Client: The target is the small ribosomal subunit protein uS10 from Halobacteriales, possibly just one domain of it.

The target sequence is: MPFVTKLSFESGDREVLDRVVNDIKERAAHKGVQLKGPHPHPATEVSAPQYKRLQPGDGFEPWKFSVYTRDIEIHDHDQFAREVAGDEYPESIHVEANVEQRSGVGT

My starting design, a 77-residue minibinder, is: SSEAEREIAENLAELVKAVRSKVTEPSESADKLLKALKELEKIAKKKKLSKKDKKRFRRLVIIILFLVYLIIRELAQ

Modelled complex:
């Protein structure tokens, strides 16, 4: 039964993020694994509402930074998907994984 | 210079203190946040910062802010 493993990689460090996801793409290509992406999202600009309550220091300006997201999909390859989802990534990377089973629609 | 880095580290330490005060359960993100801050402060205390030190400092600022973002997002759920 076909299924897709969707992984979302987030980071404030664009350079490290792109390095990680491009390495995964290259590994998939070498193994003949069907991989879609990496698909970038528009950067999320964060000036977290908590800055004022957290009192970040003199100047009283919030910390502003960008969060980047790259999505990949690994199709019908459980072993590779498990390796990618379970791998150890730099401290600056957050990964979320979700497995979807493609349902057939009869009739 | 290390003067600017020390000011940034002090400001981030206040942010981290405030965020950690809201975390009541054990958290991997909160542990990473504290470790990152300690390394940032260690670099900031050096009298002379190499190019490698400055690069690591900038990455640690990004790491700290990103971890704060994750924790706040998690608390809002």
């Amino acid at each position: 039964m076909p299924f897709v493993t969707k992984l979302s990689f987030e980071s404030g460090d664009r350079e490290v993020l792109d390095r990680v996801v491009n390495d995964i793409k290259e590994r998939a290509a070498h193994k003949g694994v069907q991989l879609k992406g990496p698909h970038p999202h528009p950067a999320t600009e964060v000036s977290a509402p908590q800055y004022k309550r957290l009192q970040p220091g003199d100047g009283f300006e919030p910390w502003k930074f960008s969060v980047y997201t790259r999505d990949i999909e690994i199709h019908d390859h459980d072993q590779f998907a498990r390796e990618v989802a379970g791998d150890e990534y730099p401290e600056s990377i957050h990964v979320e994984a979700n497995v979807e089973q493609r349902s057939g629609v009869g009739t | 210079s290390s003067e600017a880095e020390r000011e940034i580290a002090e400001n981030l330490a206040e942010l981290v203190k405030a965020v950690r005060s809201k975390v009541t359960e054990p958290s991997e993100s909160a542990d990473k946040l504290l470790k990152a801050l300690k390394e940032l402060e260690k670099i900031a205390k050096k009298k002379k910062l190499s190019k490698k030190d400055k690069k690591r400092f900038r990455r640690l600022v990004i790491i700290i802010l990103f971890l704060v973002y994750l924790i706040i997002r998690e608390l809002a759920q």

Where does it sit?

Consultant: Its first and third helices lie across target strands bearing Glu10, Trp63, Phe65 and His94, and over nearby loops, including Pro49 to Gln55 and Glu91 to Ile93. All structures and binding changes here are computed predictions, not measurements.

Client: The first candidate changes the binder's alanine 18 to valine and serine 29 to asparagine. How does it fare?

Consultant: The pair is predicted to be helpful and becomes the current lead. Ala18, in helix 1, has no stable target contact, whereas the larger valine reaches the ring of target Tyr51. Position 29, in helix 2, stays off the interface. Valine is the likelier cause, though neither replacement is tried alone.

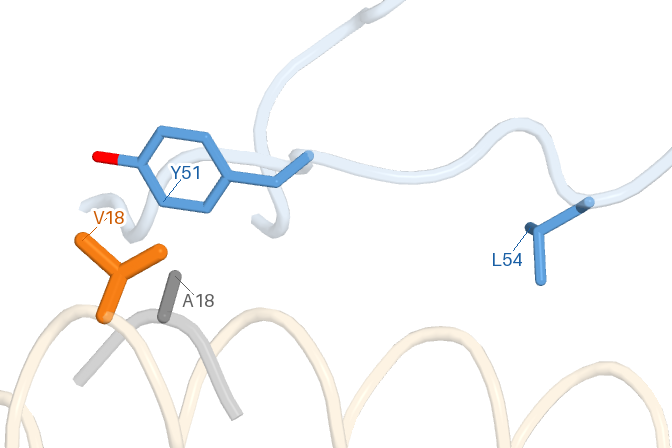
Alanine 18 to valine near target Tyr51 and Leu54, with the old side chain gray, the new one orange and target residues blue. In every panel, a dashed line is a polar contact in that particular model; the text counts only contacts that most of the models share.

Client: What about asparagine 11 to aspartate, in helix 1?

Consultant: Predicted affinity is lower. In the current lead, Asn11 hydrogen-bonds to the target's Gln50, Trp63 and Lys52 backbone. Aspartate trades those bonds for a salt bridge to Lys52. Unlike an amide, it cannot donate hydrogen bonds, which may explain the loss.

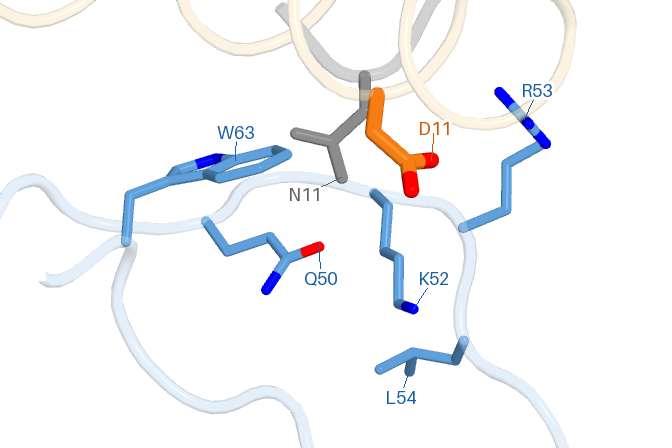
Asparagine 11 to aspartate, with target Gln50, Lys52 and Trp63.

Client: And glutamate 7 to methionine with leucine 65 to lysine?

Consultant: That is predicted to be very harmful. Methionine loses Glu7's hydrogen bond to target Gln55, and other helix 1 contacts disappear too. In helix 3, lysine still lies against target Trp63 and Phe65, as leucine does, but its charge probably suits that aromatic patch poorly.

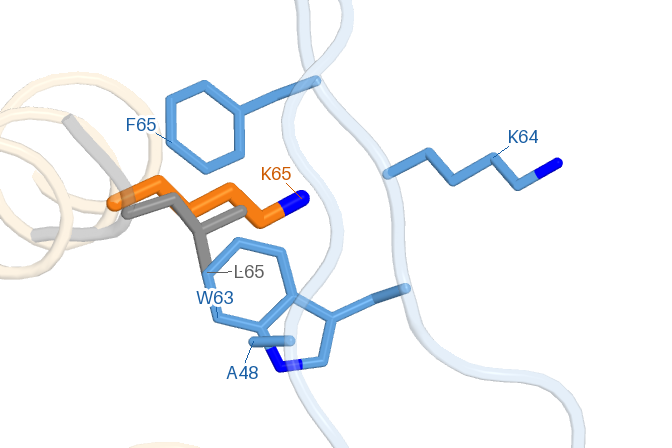
Leucine 65 to lysine, with target Ala48, Trp63 and Phe65.

Client: Suppose leucine 65 to lysine comes with glutamate 14 to leucine instead?

Consultant: Predicted affinity is again much lower. Leu14, in helix 1, keeps glutamate's contacts with target Tyr51 and Lys52 and adds Arg53, but binder Asn11 loses its bond to target Gln50. Suspicion falls on the lysine both candidates share.

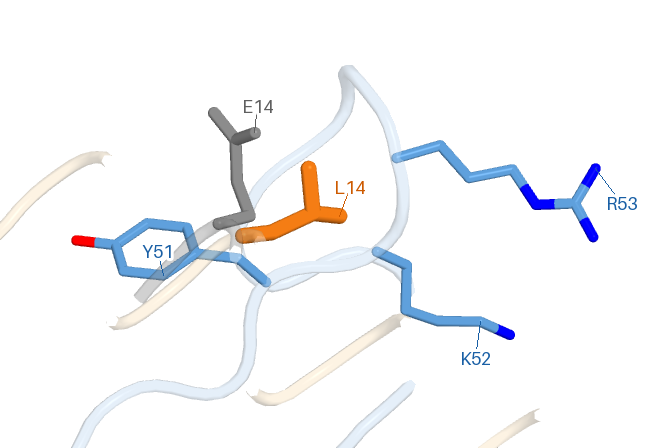
Glutamate 14 to leucine, with target Tyr51, Lys52 and Arg53.

Client: What does glutamate 41 to glutamine do?

Consultant: It is predicted to be harmless, with no clear gain, so the current lead stays. Neither side chain engages the target from this spot in helix 2.

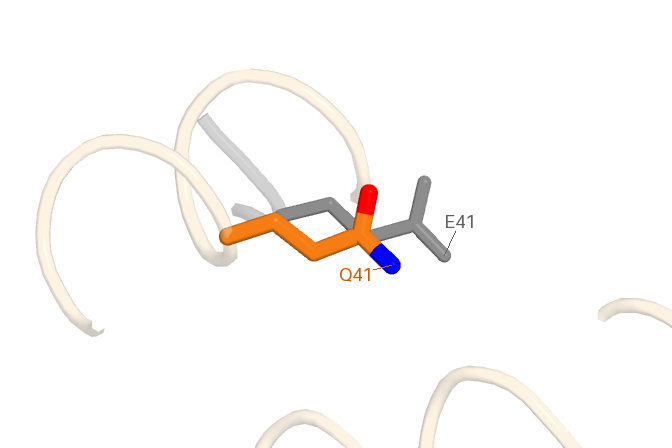
Glutamate 41 to glutamine, with no target residue close enough to draw.

Client: How about asparagine 11 to tryptophan with phenylalanine 66 to serine?

Consultant: Predicted affinity falls sharply. The binder's placement becomes too uncertain to describe new contacts. In the current lead, Phe66 in helix 3 nestles among target Glu10, Ser11, Val67, Ser92 and His94. Serine is probably too small for that space, and tryptophan may crowd Asn11's polar niche.

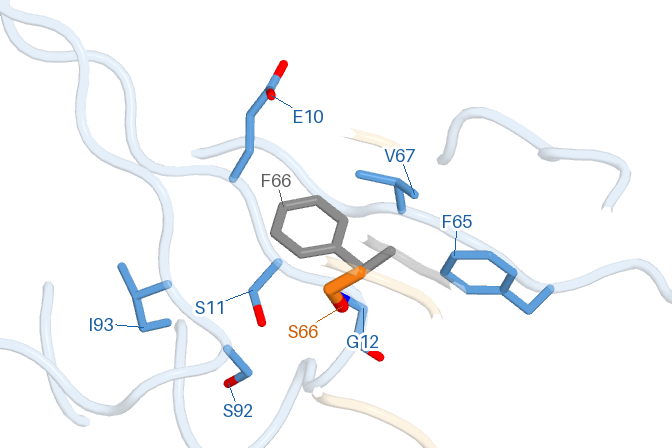
Phenylalanine 66 to serine, with target Glu10, Ser11, Val67 and Ser92.

Client: And asparagine 11 to histidine with glutamate 14 to aspartate?

Consultant: The combination is predicted to be harmful. Histidine keeps the hydrogen bond to target Gln50 and touches Lys52 and Phe60, but loses the bonds to Trp63 and the Lys52 backbone. The shorter Asp14 reaches target Tyr51 but no longer Lys52. Either change could be responsible.

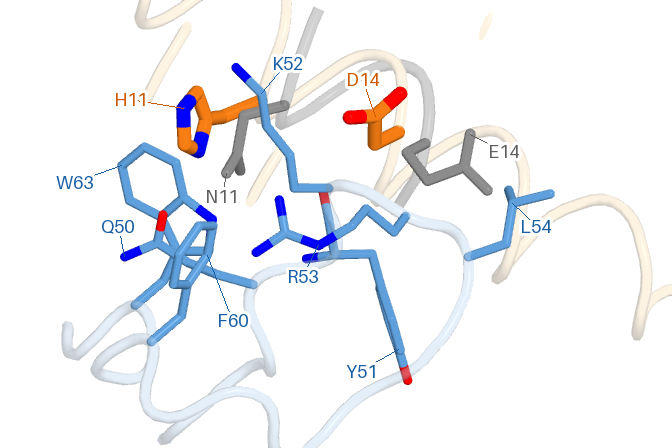
Asparagine 11 to histidine and glutamate 14 to aspartate, with target Gln50, Tyr51, Lys52 and Trp63.

Client: What happens with isoleucine 62 to phenylalanine?

Consultant: Predicted affinity drops. Ile62, in helix 3, rests on target Gly12, where the lack of a side chain allows a close approach. Phenylalanine makes no lasting contact, and binder Tyr69 loses target Phe65. The ring may be the wrong shape here.

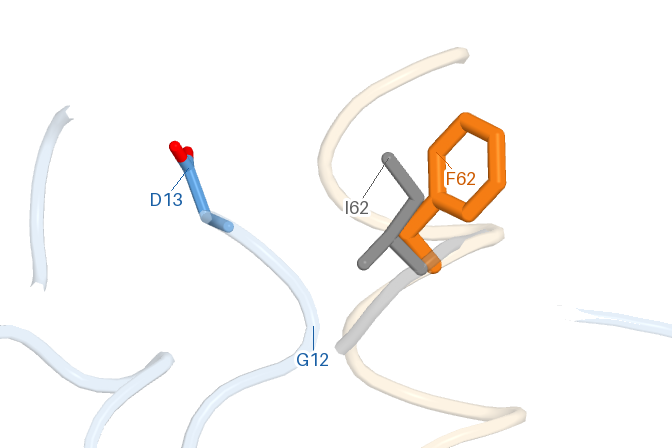
Isoleucine 62 to phenylalanine, with target Gly12 and Asp13.

Client: Then leucine 65 to methionine with leucine 70 to valine?

Consultant: These are predicted to be very harmful together. Met65 still meets target Trp63 and Phe65, and Val70, also in helix 3, still meets target His94. With the same partners retained, the contacts do not explain the loss.

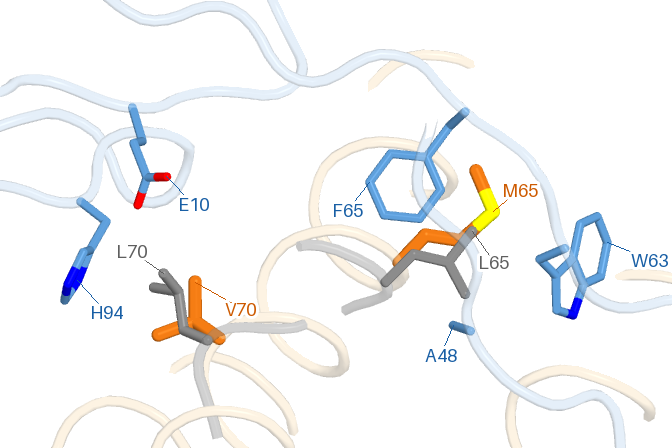
Leucine 65 to methionine and leucine 70 to valine, with target Trp63, Phe65 and His94.

Client: What of leucine 15 to glycine with leucine 65 to isoleucine?

Consultant: Predicted affinity is far lower. Glycine gives up Leu15's contacts with target Pro49 and Tyr51, and its flexibility may weaken helix 1. Isoleucine keeps leucine's aromatic partners, though it branches nearer the backbone and may fit them differently.

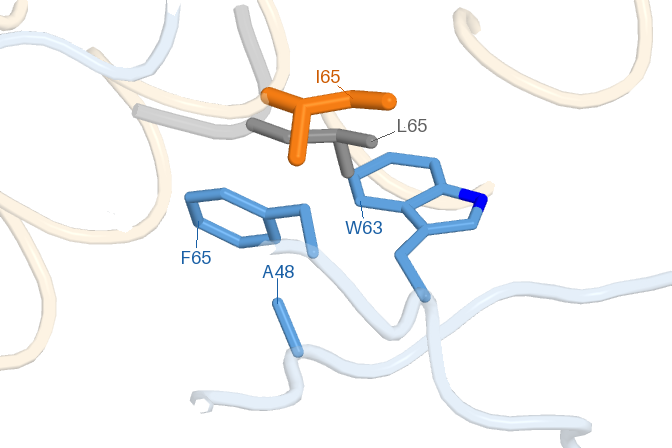
Leucine 65 to isoleucine, with target Ala48, Trp63 and Phe65.

Client: And glutamate 7 to lysine with leucine 65 to glutamine?

Consultant: A large fall in affinity is predicted. Lys7 lacks glutamate's bond to target Gln55, and polar Gln65 keeps target Phe65 but loses Trp63. Binder Ile8, Asn11 and Leu15 each lose a partner too, suggesting that helix 1 sits less snugly.

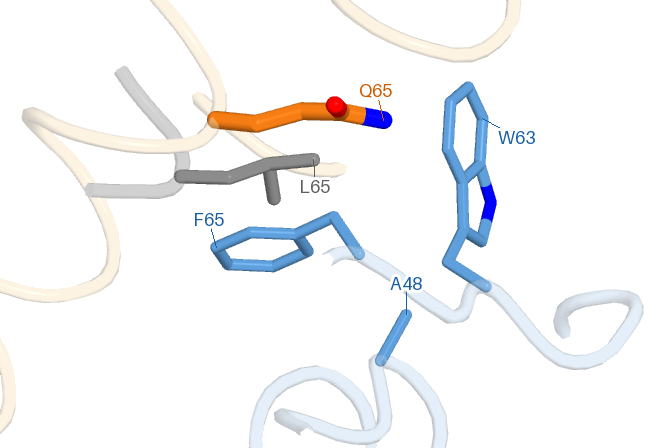
Leucine 65 to glutamine, with target Ala48, Trp63 and Phe65.

Client: How does glutamate 10 to glutamine with arginine 73 to phenylalanine compare?

Consultant: It is predicted to be harmful. Binder position 10, in helix 1, touches target Lys52 either way. In helix 3, phenylalanine loses Arg73's salt bridges to target Glu10 and Glu96 and finds no substitute. That is the likelier cost, despite a new hydrogen bond from binder Tyr69 to target Glu10.

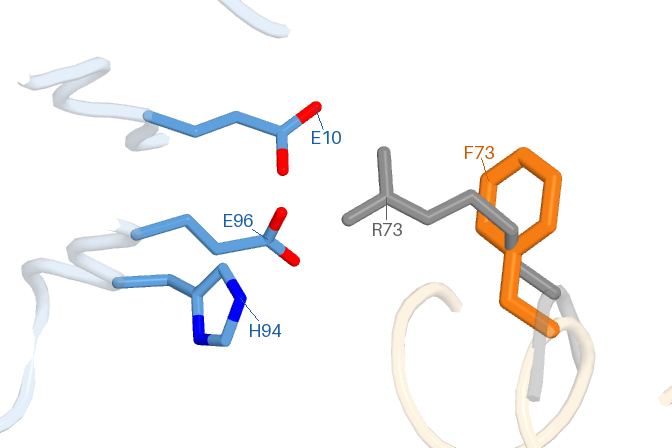
Arginine 73 to phenylalanine, with target Glu10, His94 and Glu96.

Client: What about phenylalanine 66 to glutamine by itself?

Consultant: Predicted affinity is lower. Glutamine hydrogen-bonds to the target backbone at Glu10, Gly12 and Ser92, but loses the ring's contacts with Val67 and His94. Binder Tyr69 also parts from target Phe65. Filling this space with a ring seems worth more than the added bonds.

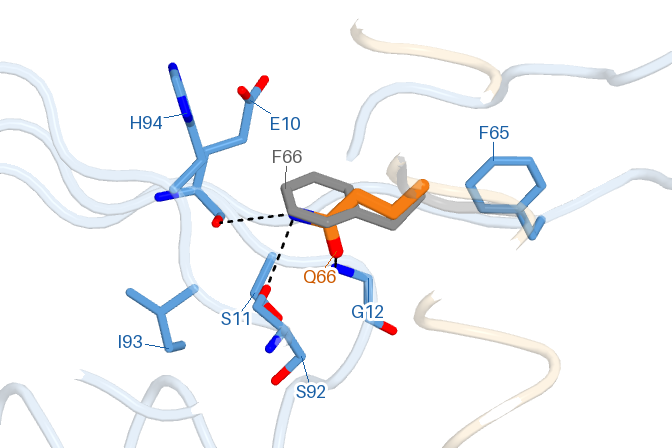
Phenylalanine 66 to glutamine, with target Glu10, Gly12, Ser92 and His94.

Client: And asparagine 11 to tyrosine with arginine 73 to serine?

Consultant: This candidate is predicted to be strongly harmful. Tyrosine leans on target Trp63 without asparagine's hydrogen bonds, while serine loses arginine's salt bridges. Binder Leu12 and Glu14 also lose contacts, and new ones from binder Val61 and Ile72 apparently cannot compensate.

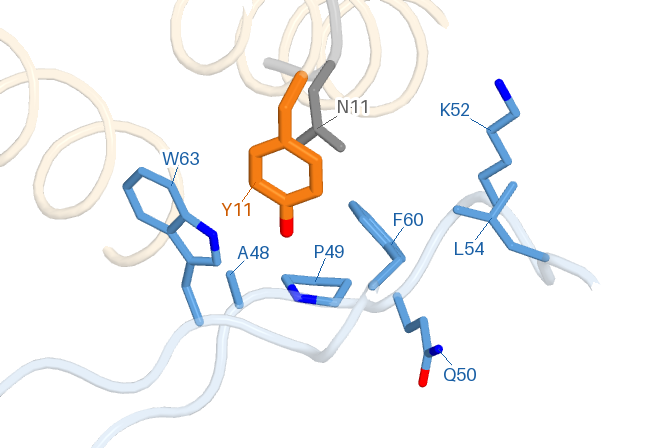
Asparagine 11 to tyrosine, with target Gln50, Lys52, Leu54 and Trp63.

Client: What comes of leucine 12 to threonine with leucine 65 to tyrosine?

Consultant: Predicted affinity is much lower. The smaller threonine loses Leu12's contact with target Trp63. Tyrosine still touches target Trp63 and Phe65, but its bulk may displace helix 1, whose Glu14 and Leu15 both leave target Tyr51.

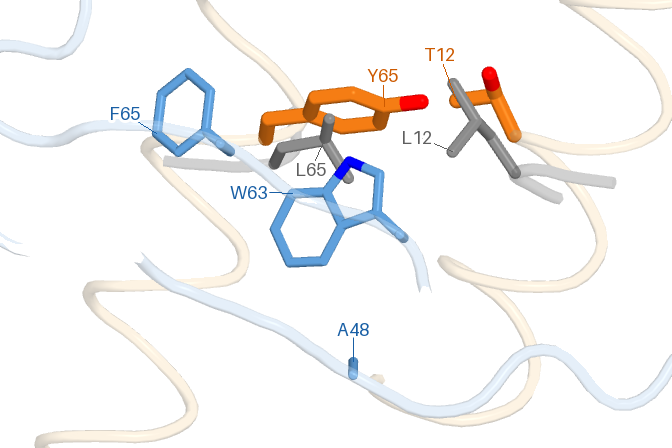
Leucine 65 to tyrosine and leucine 12 to threonine, with target Ala48, Trp63 and Phe65.

Client: How about glutamate 14 to aspartate with arginine 59 to leucine?

Consultant: They are predicted to be harmful. Asp14 only grazes target Tyr51 and loses Lys52. In helix 3, leucine merely brushes target Asp13, giving up Arg59's salt bridges to Asp13 and Glu15. Removing a positive charge near target Arg19 seems insufficient to offset these losses.

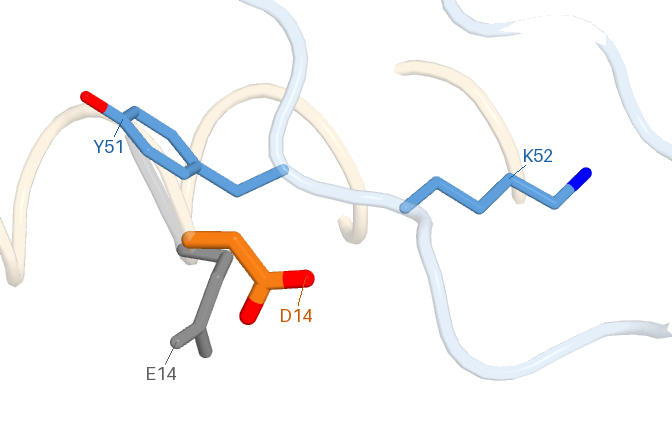
Glutamate 14 to aspartate, with target Tyr51 and Lys52.

Client: And isoleucine 62 to alanine?

Consultant: Predicted affinity goes down. Alanine loses the contact with target Gly12, as phenylalanine does. With both a smaller and a larger side chain faring worse, isoleucine's size and shape appear to matter.

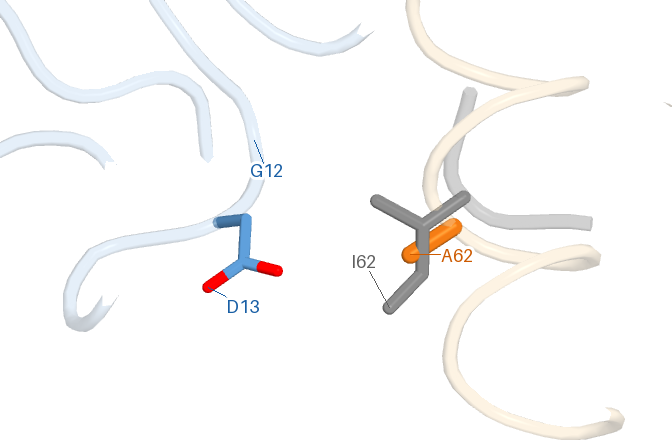
Isoleucine 62 to alanine, with target Gly12 and Asp13.

Client: What does leucine 67 to arginine do?

Consultant: It is predicted to be helpful and joins Val18 and Asn29 in the current lead. Leu67, in helix 3, has no regular target partner. Arginine hydrogen-bonds to the backbone of target Glu91 and Ile93, probably because its long side chain brings donors within reach of their carbonyls. Binder Ile72 also gains contact with target Pro49.

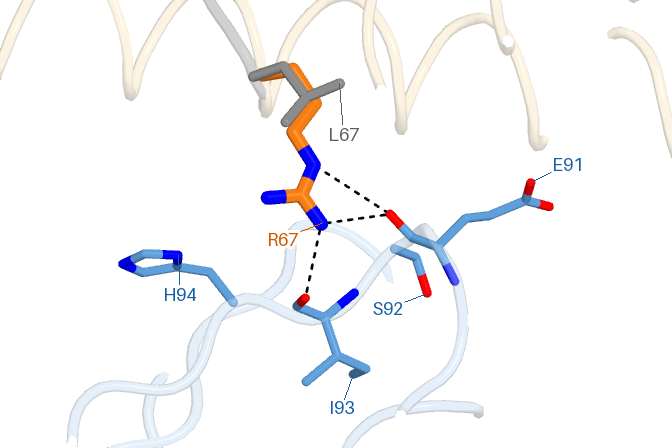
Leucine 67 to arginine, with target Glu91, Ser92, Ile93 and His94.

Client: And glutamate 14 to glutamine?

Consultant: This replacement is predicted to be harmless but no improvement, so it is not kept. Glutamine preserves the contacts with target Tyr51 and Lys52, suggesting that length matters more than charge here. Binder Ile72 loses target Pro49 at no evident cost.

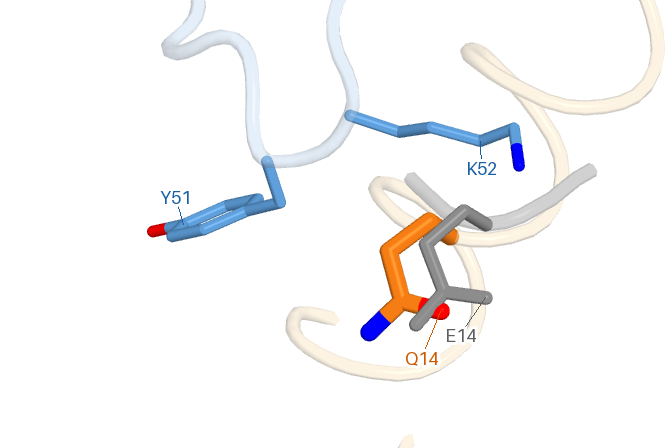
Glutamate 14 to glutamine, with target Tyr51 and Lys52.

Client: Which design is best overall?

Consultant: The one carrying alanine 18 to valine, serine 29 to asparagine and leucine 67 to arginine. Its predicted affinity is far higher than the starting design's, and its interface is modelled with confidence.

Its sequence is: SSEAEREIAENLAELVKVVRSKVTEPSENADKLLKALKELEKIAKKKKLSKKDKKRFRRLVIIILFRVYLIIRELAQ

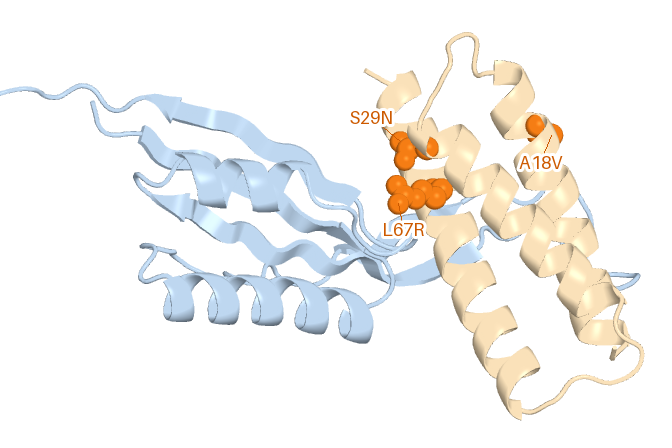
The whole final complex, with the target pale blue, the binder pale orange and side chains that differ from the start as orange spheres.

Client: So what does this target want from a binder?

Consultant: The predictions favor a close-fitting nonpolar core: binder Phe66 between target Val67 and His94, Ile62 against target Gly12, and Leu12 and Leu65 against target Trp63. Every candidate that changes Leu65 fares much worse, though always with a second replacement. Binder Leu15 and Val18 extend the nonpolar contact to target Tyr51.

Around that core, they favor a small amide at binder position 11, glutamate or glutamine at 14, and arginine at 67 to reach the target backbone. Arginines at 59 and 73, facing target acids, also look useful, though the evidence comes from paired replacements.

They argue against acid or bulky rings at 11, alanine or phenylalanine at 62, polar side chains at 66, and probably any departure from leucine at 65. The modelled gains come from recruiting idle positions while leaving the core intact.